# Fitting a nanobody to the surface of HPr

A surface built from β-strands, with a helix and loops alongside, poses a mixed chemical problem. Its hydrophobic side chains are favorable to bury, but they lie among charges and backbone groups that need new partners once water is displaced. The target here, the phosphotransferase system protein HPr from Bacillaceae, presents such a surface to a 126-residue nanobody. All structures and binding effects described here are predicted by computation, not measured in a laboratory.

Target sequence: MNGIISSSVVVRNRFSFRKMLEIHQAVKKYNGTLYLSSQQKVVDASSLTKLVSFLLTVEQQTSLKIILEGNDTETHLEQFRRMLANETSIVNRNLIESSDSFQM

Starting nanobody: EVQLQASGGGLVQAGGSLRLSCAASGRTFSIDVMAWFRQAPGKEREFVTAILWNPGLTSYTDSVKGRFTISRDNAKNTVYLEMNSLKPEDTAVYYCATSTGEDYSNLGREGSYDYWGQGTQVTVSS

In silico complex, binder last:
């Protein structure tokens, strides 16, 4: 059964080439497809050349959408999110600070 | 806010076809995904199909694969559901739904959708 799942993160740090290779290698092992999307551009991460070109253009403090299509999408999304933890952060909708205020 | 208007339902004989439309208005530039759900009498509302705005990927529940096709109008924020080879078990109220700016979206879950249309009745007679 194919599923499709999407999650957005905010880019905090540049992606090293080693990280880009890591993403590509993990995608090759996944029985499905990983897409990355930012600023109306999208890439299928199974192509190393296109993945590298795409990630080089992604700016810090912008949104990056992780899209998975295939089997076991929730499990694999967590794996890819952990892989990107040094370069991205989750937009956390479920956390409210203990006070009534947000940081500015 | 986003408002959704579903239309195109009706009565059709088994084996027939219908085309549903869902038109979005309001703050539509941030639409991320549009989906169709359906609810038969006495049953829970269930996922039918969805389309991500970018990159245009589609997903279908197994019972409609090969018979239903979701598409979008690139010029407008409108999606269509082409329903072919209709069966009596397809009888339901069909709802369109959308989400904007989500940082997490499982397309098969009702909870992923913030805005819902009124629904349009599809009745398939045997």
């Amino acid at each position: 059964m194919n599923g499709i799942i999407s999650s957005s993160v905010v880019v905090r740090n540049r992606f090293s080439f080693r990280k880009m290779l890591e993403i590509h290698q993990a995608v090759k092992k996944y029985n499905g497809t990983l897409y990355l999307s930012s600023q109306q551009k999208v890439v299928d991460a199974s192509s190393l050349t296109k993945l590298v070109s795409f990630l080089l253009t992604v700016e810090q403090q912008t949104s990056l959408k992780i899209i998975l299509e295939g089997n076991d999408t929730e499990t694999h999304l967590e794996q890819f999110r952990r892989m990107l933890a040094n370069e991205t952060s989750i937009v956390n909708r479920n956390l409210i600070e203990s006070s009534d205020s947000f940081q500015m | 806010e986003v408002q959704l208007q579903a239309s195109g339902g009706g009565l059709v004989q088994a084996g027939g076809s219908l085309r549903l439309s869902c038109a979005a208005s309001g703050r539509t530039f941030s639409i991320d995904v549009m989906a169709w759900f359906r609810q038969a009498p006495g049953k829970e509302r269930e996922f039918v199909t969805a389309i991500l705005w970018n990159p245009g990927l589609t997903s279908y529940t197994d019972s409609v694969k090969g018979r239903f096709t979701i598409s979008r109008d690139n010029a407008k924020n409108t999606v269509y559901l082409e329903m072919n080879s209709l069966k009596p078990e397809d009888t339901a109220v069909y709802y369109c739904a959308t989400s904007t700016g989500e940082d997490y979206s499982n397309l098969g879950r009702e909870g992923s959708y913030d805005y819902w249309g009124q629904g349009t009745q599809v009745t398939v007679s045997s």

Residues are numbered sequentially along each chain, not by an antibody scheme. Every mutation is in the binder, and residues of HPr are marked as the target's. Each round alters the template, meaning the best design so far.

At the start, the binder's CDR3 loop runs along the target's N-terminal strand and reaches the helix bearing target E74 and L77. CDR2 covers target I4, Y35, V42 and I67, while CDR1 meets target K65.

## CDR1 and CDR2 near the target's lysine

Round 1 makes D32E in CDR1, and predicted binding is weaker. D32 forms a salt bridge with target K65, whereas the glutamate variant cannot be placed reliably on the target. The charge is unchanged, so the extra length may be the difficulty, but no dependable structure shows why.

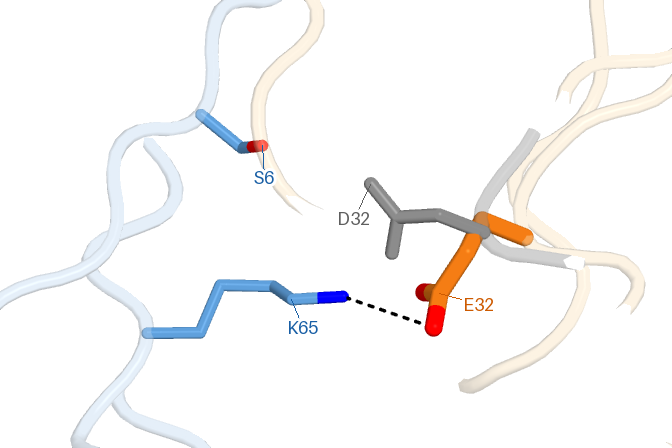
D32E near target S6 and K65, with the old side chain gray, the new one orange and target residues blue. The close-ups each come from a single predicted structure, whose polar contacts are dashed; the discussion ignores those that don't recur across predictions.

In round 2, N54H in CDR2 scores about level with the template. The asparagine only grazes target S37 and Q40, while the histidine variant hydrogen bonds to target K65 through its backbone. A new bond may bring little when it merely replaces one to water. The starting design remains the template.

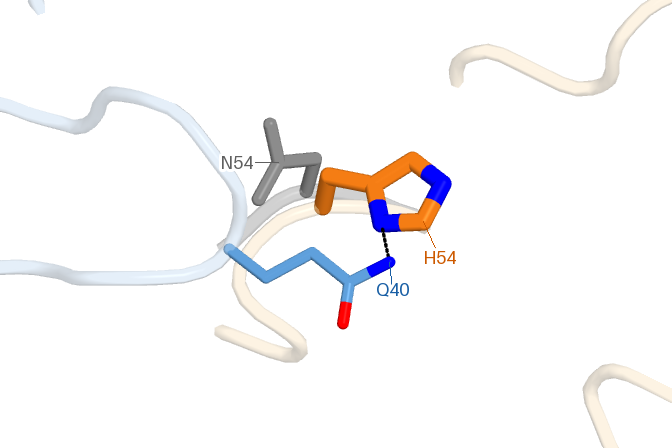
N54H beside target Q40, with the old binder laid onto the new pose.

## CDR3 along the N-terminal strand

Round 3 combines L57V + L107Y, and the predicted effect is strongly positive. In CDR2, the shorter valine keeps contact with target Y35 and trades target I67 for I4, while binder S59 gains contact with target E69. In CDR3, L107 simply rests against target I4. Y107 lies across target I4, I5 and S6, hydrogen bonds to that serine, and pairs its backbone with that of target I4.

Tyrosine plausibly suits this strand because its ring covers nonpolar surface while its hydroxyl can meet a polar neighbor. The two mutations share the credit, and both enter the template.

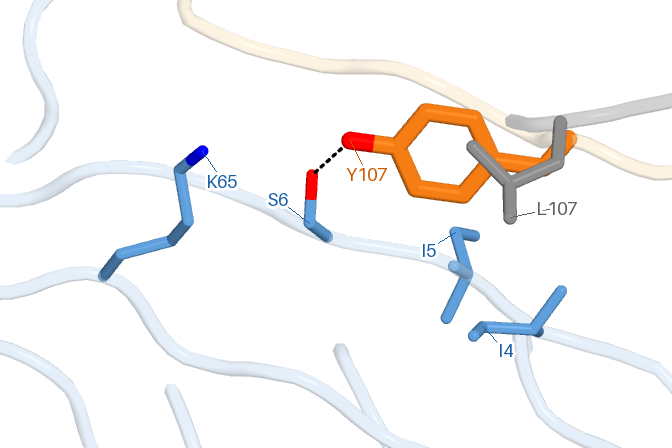
L107Y with target I4, I5, S6 and K65.

Round 4 tries S105G + N106R in CDR3, which underperforms in silico. G105 keeps the serine's backbone bond to target S6, and R106 turns the asparagine's hydrogen bond with target E74 into a salt bridge. CDR2 gains contacts, but binder Y107 loses its packing against target I5 and S6. A more flexible backbone or a bulkier neighbor may unsettle the tyrosine.

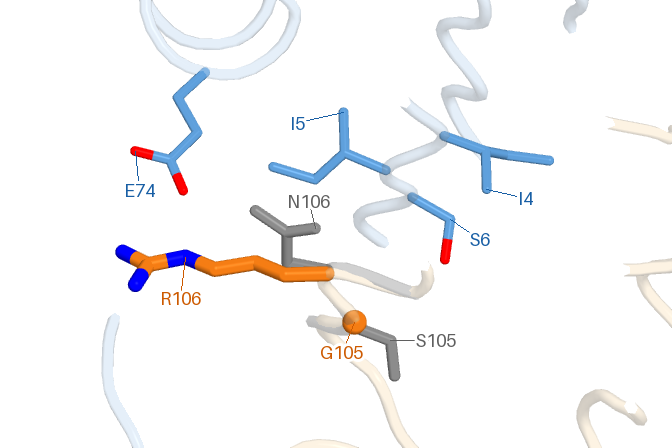
S105G + N106R with target I4, I5, S6 and E74.

With G108N, in round 5, predicted binding is stronger. The CDR3 glycine makes only glancing contact with target I4. Asparagine sits against target G3 and hydrogen bonds to the backbone of target I4. Its short amide appears well suited to a strand with exposed peptide groups, and G108N is carried forward.

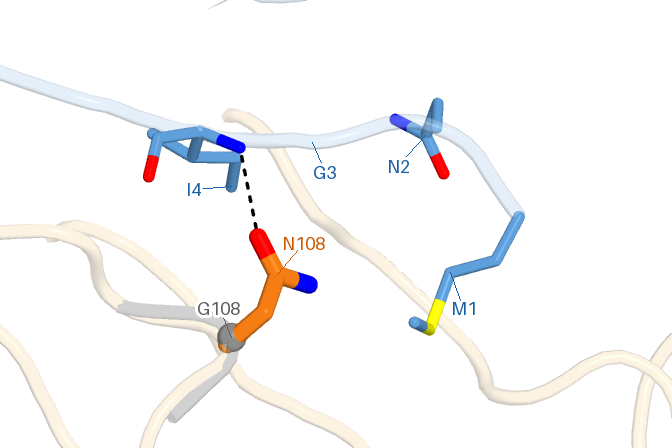
G108N with target M1, N2, G3 and I4.

Round 6 introduces S105I + S112D, and the pair scores far below the template. Position 105 keeps its backbone bond to target S6, and position 112, later in CDR3, has no lasting contact in either form. The contacts do not explain the loss.

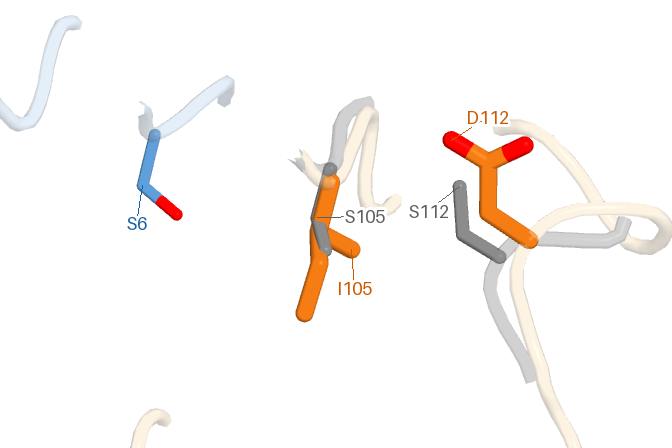
S105I + S112D, with target S6.

For Y104F + N106S in round 7, the predicted effect is strongly negative. Phenylalanine fits against target I5 and L77 as tyrosine does, and serine still hydrogen bonds to target E74. However, binder N108 loses its bond to the backbone of target I4. Either conservative change might shift the loop enough to disturb a contact farther along.

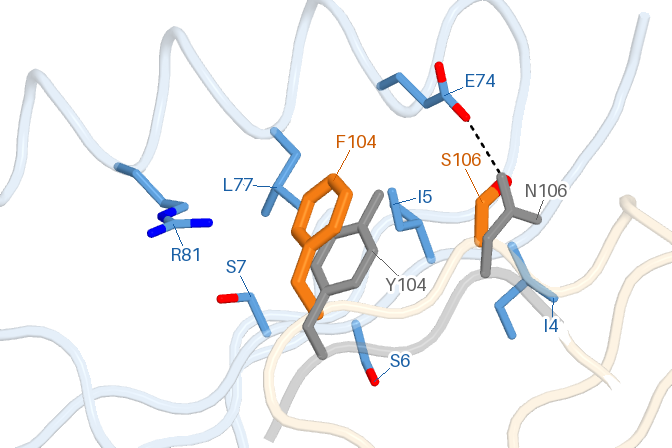
Y104F + N106S with target residues including I5, E74, L77 and R81.

Round 8 brings D103Y + N106Y, and predicted binding is much weaker. D103 pairs its backbone with target S8 and leans on target V91, but Y103 does neither and only brushes target F102. Y106 retains contact with target I5 and E74, while binder R109 loses its salt bridge to that glutamate. Together the two rings seem to displace part of CDR3.

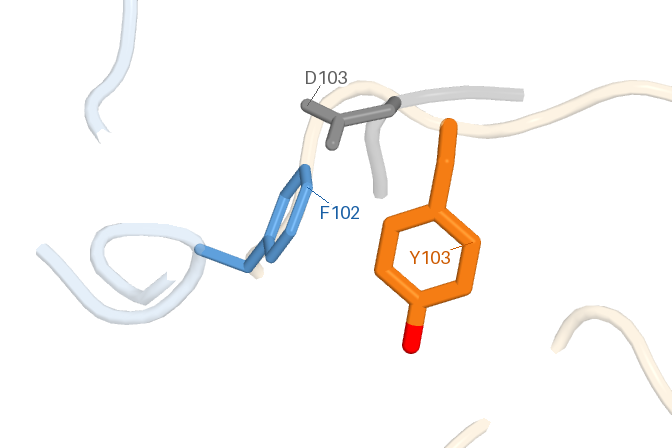
D103Y near target F102, with the old binder laid onto the new pose.

E102D + Y107F, tested in round 9, underperforms in silico. Shortening the acid at binder position 102 removes a marginal contact with target S8. F107 keeps its backbone pairing and packing with target I4, but loses the hydrogen bond to target S6 and the packing across target I5 and S6. The missing hydroxyl is a plausible cause, although it is not tested alone.

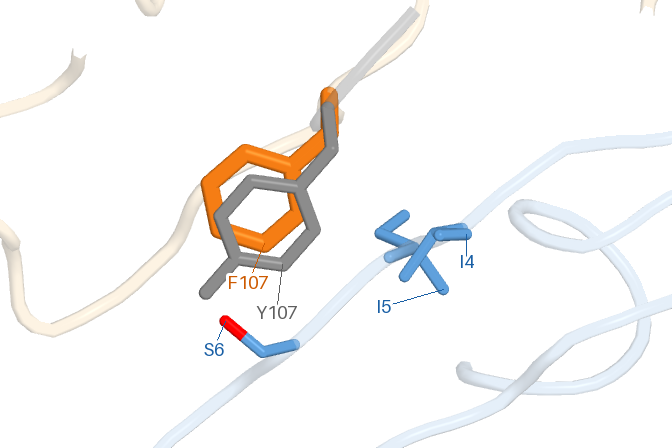
Y107F with target I4, I5 and S6.

In round 10, G101M + D103Q scores below the template. Methionine skims target R93, where the CDR3 glycine has no stable contact. Glutamine gives up the aspartate's backbone pairing with target S8 and its packing on target V91 for a scatter of light touches. Binder N108 gains a bond to the backbone of target N2, which apparently does not compensate.

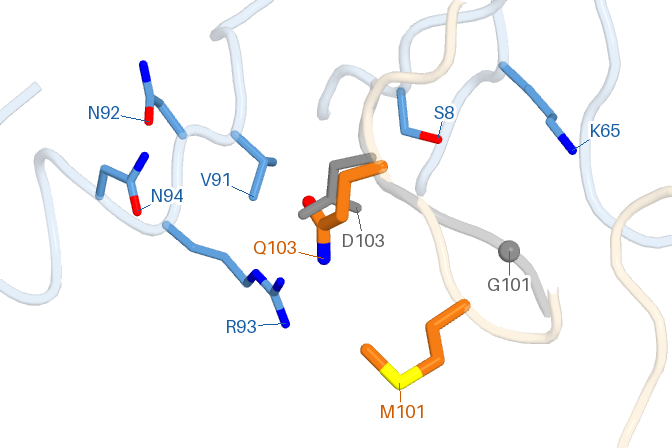
G101M + D103Q with target residues including S8, V91 and R93.

## The flanks of the paired strands

Round 11 pairs S59K + G101T, and the predicted effect is strongly negative. In the template, S59 of CDR2 hydrogen bonds to the backbone of target N2 and nestles against target I4, while G101 holds no regular contact. The variant yields no trustworthy bound structure. Lysine may crowd the serine's site, or threonine may restrict CDR3, but both ideas are conjecture.

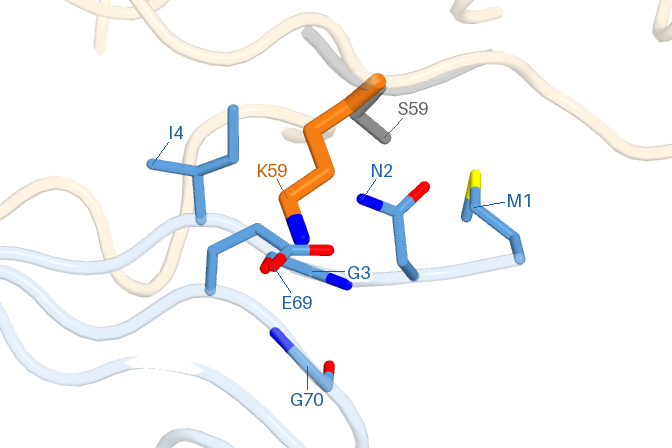
S59K near target N2, G3, I4 and E69, with the variant laid onto the earlier design's pose.

Round 12 makes S99T + S105I, which outperforms the template in silico. Position 99, at the base of CDR3, stays out of steady contact, and I105 keeps the backbone bond to target S6. Nearby, the backbones of binder E102 and D103 gain hydrogen bonds to target S8 and S7, respectively.

Both new residues are β-branched, a shape that favors extended backbone and may help align the loop with the strand. S105I also appears in round 6, so its partner matters, and neither mutation can be credited alone. Both join the template.

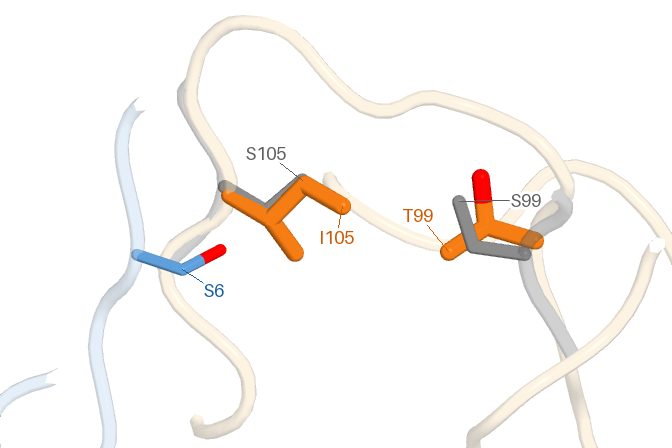
S99T + S105I, with target S6.

## CDR2 and the rim of the interface

P55M, in round 13, gives weaker predicted binding. The CDR2 proline sits against target Y35 and V42, whereas methionine contacts target V42 and I67. Binder N54 loses contact with target V42, V57 loses target I4, and S59 exchanges its bond to target N2 for one to target E69. Proline's rigid ring probably helps hold this whole loop in position.

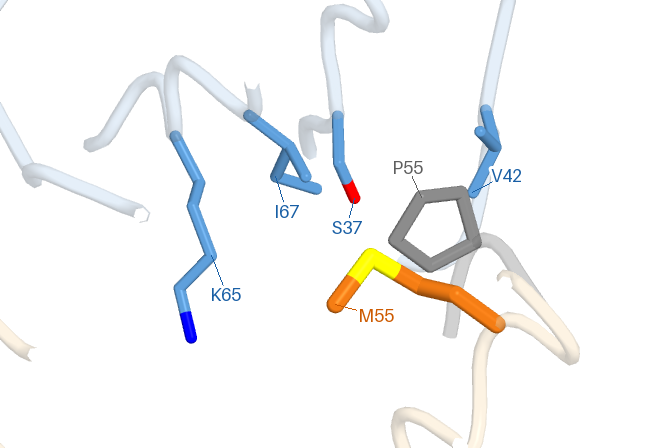
P55M with target S37, V42, K65 and I67, with the old binder laid onto the new pose.

Round 14 tests P55R + D103L, which scores far below the template. Arginine leaves target Y35 and V42, hydrogen bonds to target S37, and brings its positive charge close to target K65. The salt bridge from binder D32 disappears, and CDR2 rearranges much as in round 13. L103 keeps the pairing with target S8 and packs against target V91 and I96, but loses the bond to target S7. Repulsion and the loss of proline are plausible contributors.

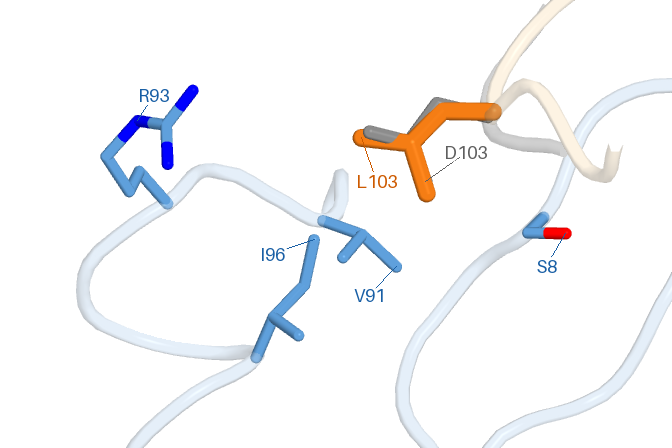
D103L with target S8, V91, R93 and I96.

For D32N + D103E in round 15, the predicted effect is neutral. Asparagine gives up the salt bridge to target K65. Glutamate keeps the contacts with target S8 and V91 but not the bond to target S7, and binder P55 gains contact with target I67. The salt bridge therefore looks dispensable in this setting. The template stays as it is.

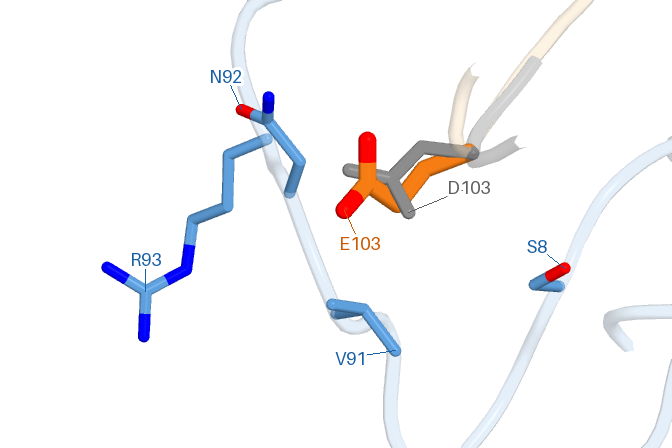
D103E with target S8, V91, N92 and R93.

Round 16 applies D103Y alone, and predicted binding is essentially unchanged. Tyrosine loses the bond to target S7 but preserves the backbone pairing with target S8 and the packing on target V91. Position 103 thus seems to accept quite different side chains, provided its backbone stays put. The loss in round 8 may reflect N106Y or the earlier template. D103 is retained.

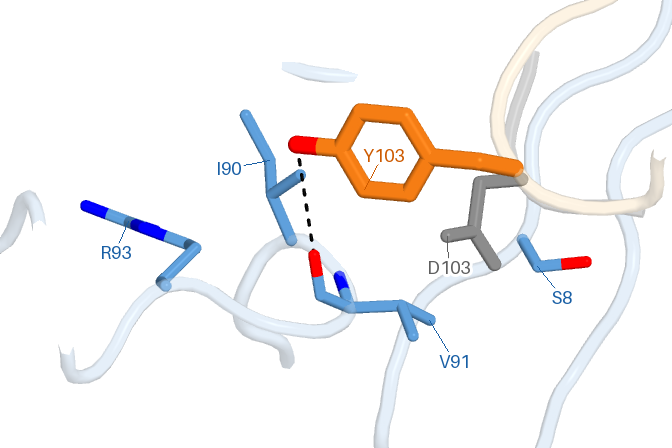
D103Y with target S8, I90, V91 and R93.

N54W + T58D, the CDR2 pair of round 17, underperforms badly in silico. N54 rests on target V42 in this template, but the larger tryptophan only grazes target Q40 and V42. Aspartate loses the threonine's faint contact with target I4. Binder S59 loses its bond to target N2, and framework residue D62 lets go of target M1. Added bulk or charge may loosen the hold on the target's N-terminus.

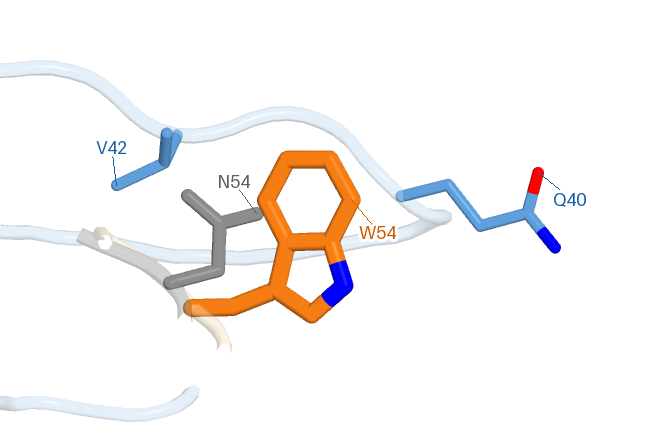
N54W with target Q40 and V42.

In round 18, D32G + S59I makes predicted binding much weaker. Glycine removes the salt bridge to target K65. Isoleucine lies against target N2, G3 and I4 but has no hydroxyl to bond with their backbone, and binder D62 again releases target M1. Since round 15 tolerates losing the salt bridge, suspicion falls on S59I, though glycine could also loosen CDR1.

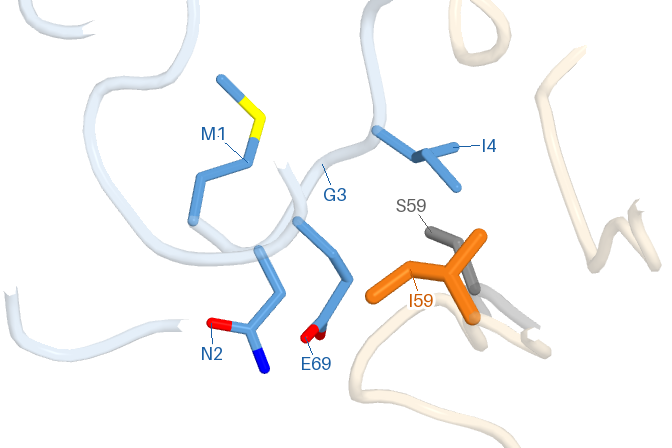
S59I with target M1, N2, G3, I4 and E69.

Round 19 makes Y107S, and the predicted effect is negative. Serine keeps the backbone pairing with target I4 and adds a hydrogen bond there, but loses the tyrosine's contacts with target I5 and S6. Binder D32 also parts from target K65, and several CDR2 contacts shift. Taken with round 9, this suggests that the site favors a ring and a hydroxyl together.

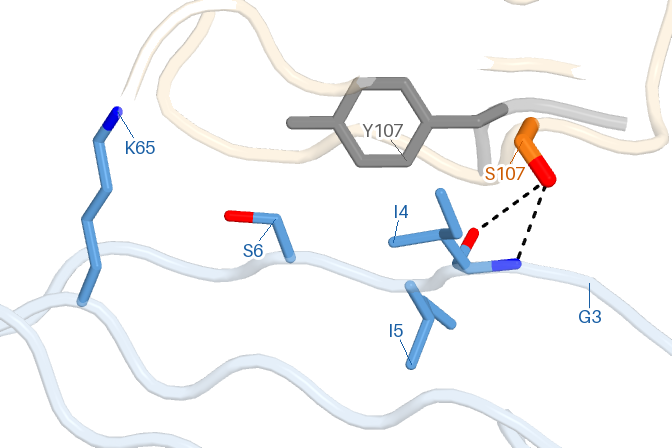
Y107S with target G3, I4, I5, S6 and K65.

## The assembled interface

The best design is the template from round 12, carrying L57V + S99T + S105I + L107Y + G108N. It scores far above the starting nanobody, and its interface is predicted with confidence.

Final nanobody: EVQLQASGGGLVQAGGSLRLSCAASGRTFSIDVMAWFRQAPGKEREFVTAILWNPGVTSYTDSVKGRFTISRDNAKNTVYLEMNSLKPEDTAVYYCATTTGEDYINYNREGSYDYWGQGTQVTVSS

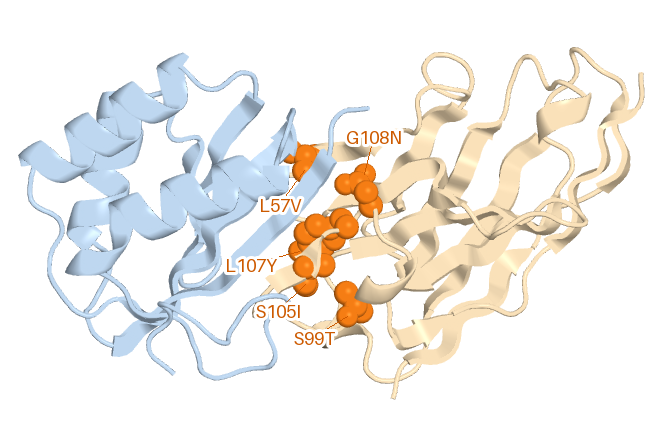
The final complex, with the target pale blue, the binder pale orange and side chains that differ from the start as orange spheres.

The predictions favor a CDR3 that pairs with the target's N-terminal strand, with the backbones of binder positions 103, 105 and 107 meeting target S8, S6 and I4. Along this stretch they favor tyrosine at 107 and asparagine at 108, supported by T99 and I105 as a pair. Position 103 accepts an acid or an aromatic ring when the pairing survives. Toward the helix, the favored binder keeps Y104 against target I5 and L77, with N106 and R109 engaging target E74.

In CDR2, the predictions favor compact side chains: proline at 55 against target Y35 and V42, valine at 57 against target I4 and Y35, and serine at 59 bonding to the target's N-terminal backbone. Binder D32 can pair with target K65, although that bridge appears optional.

They disfavor lengthening D32, replacing P55 and shrinking Y107. On the less certain evidence of paired mutations, they also disfavor positive charge beside target K65, bulk at binder positions 59 and 106, and changes that detach binder D62 from target M1.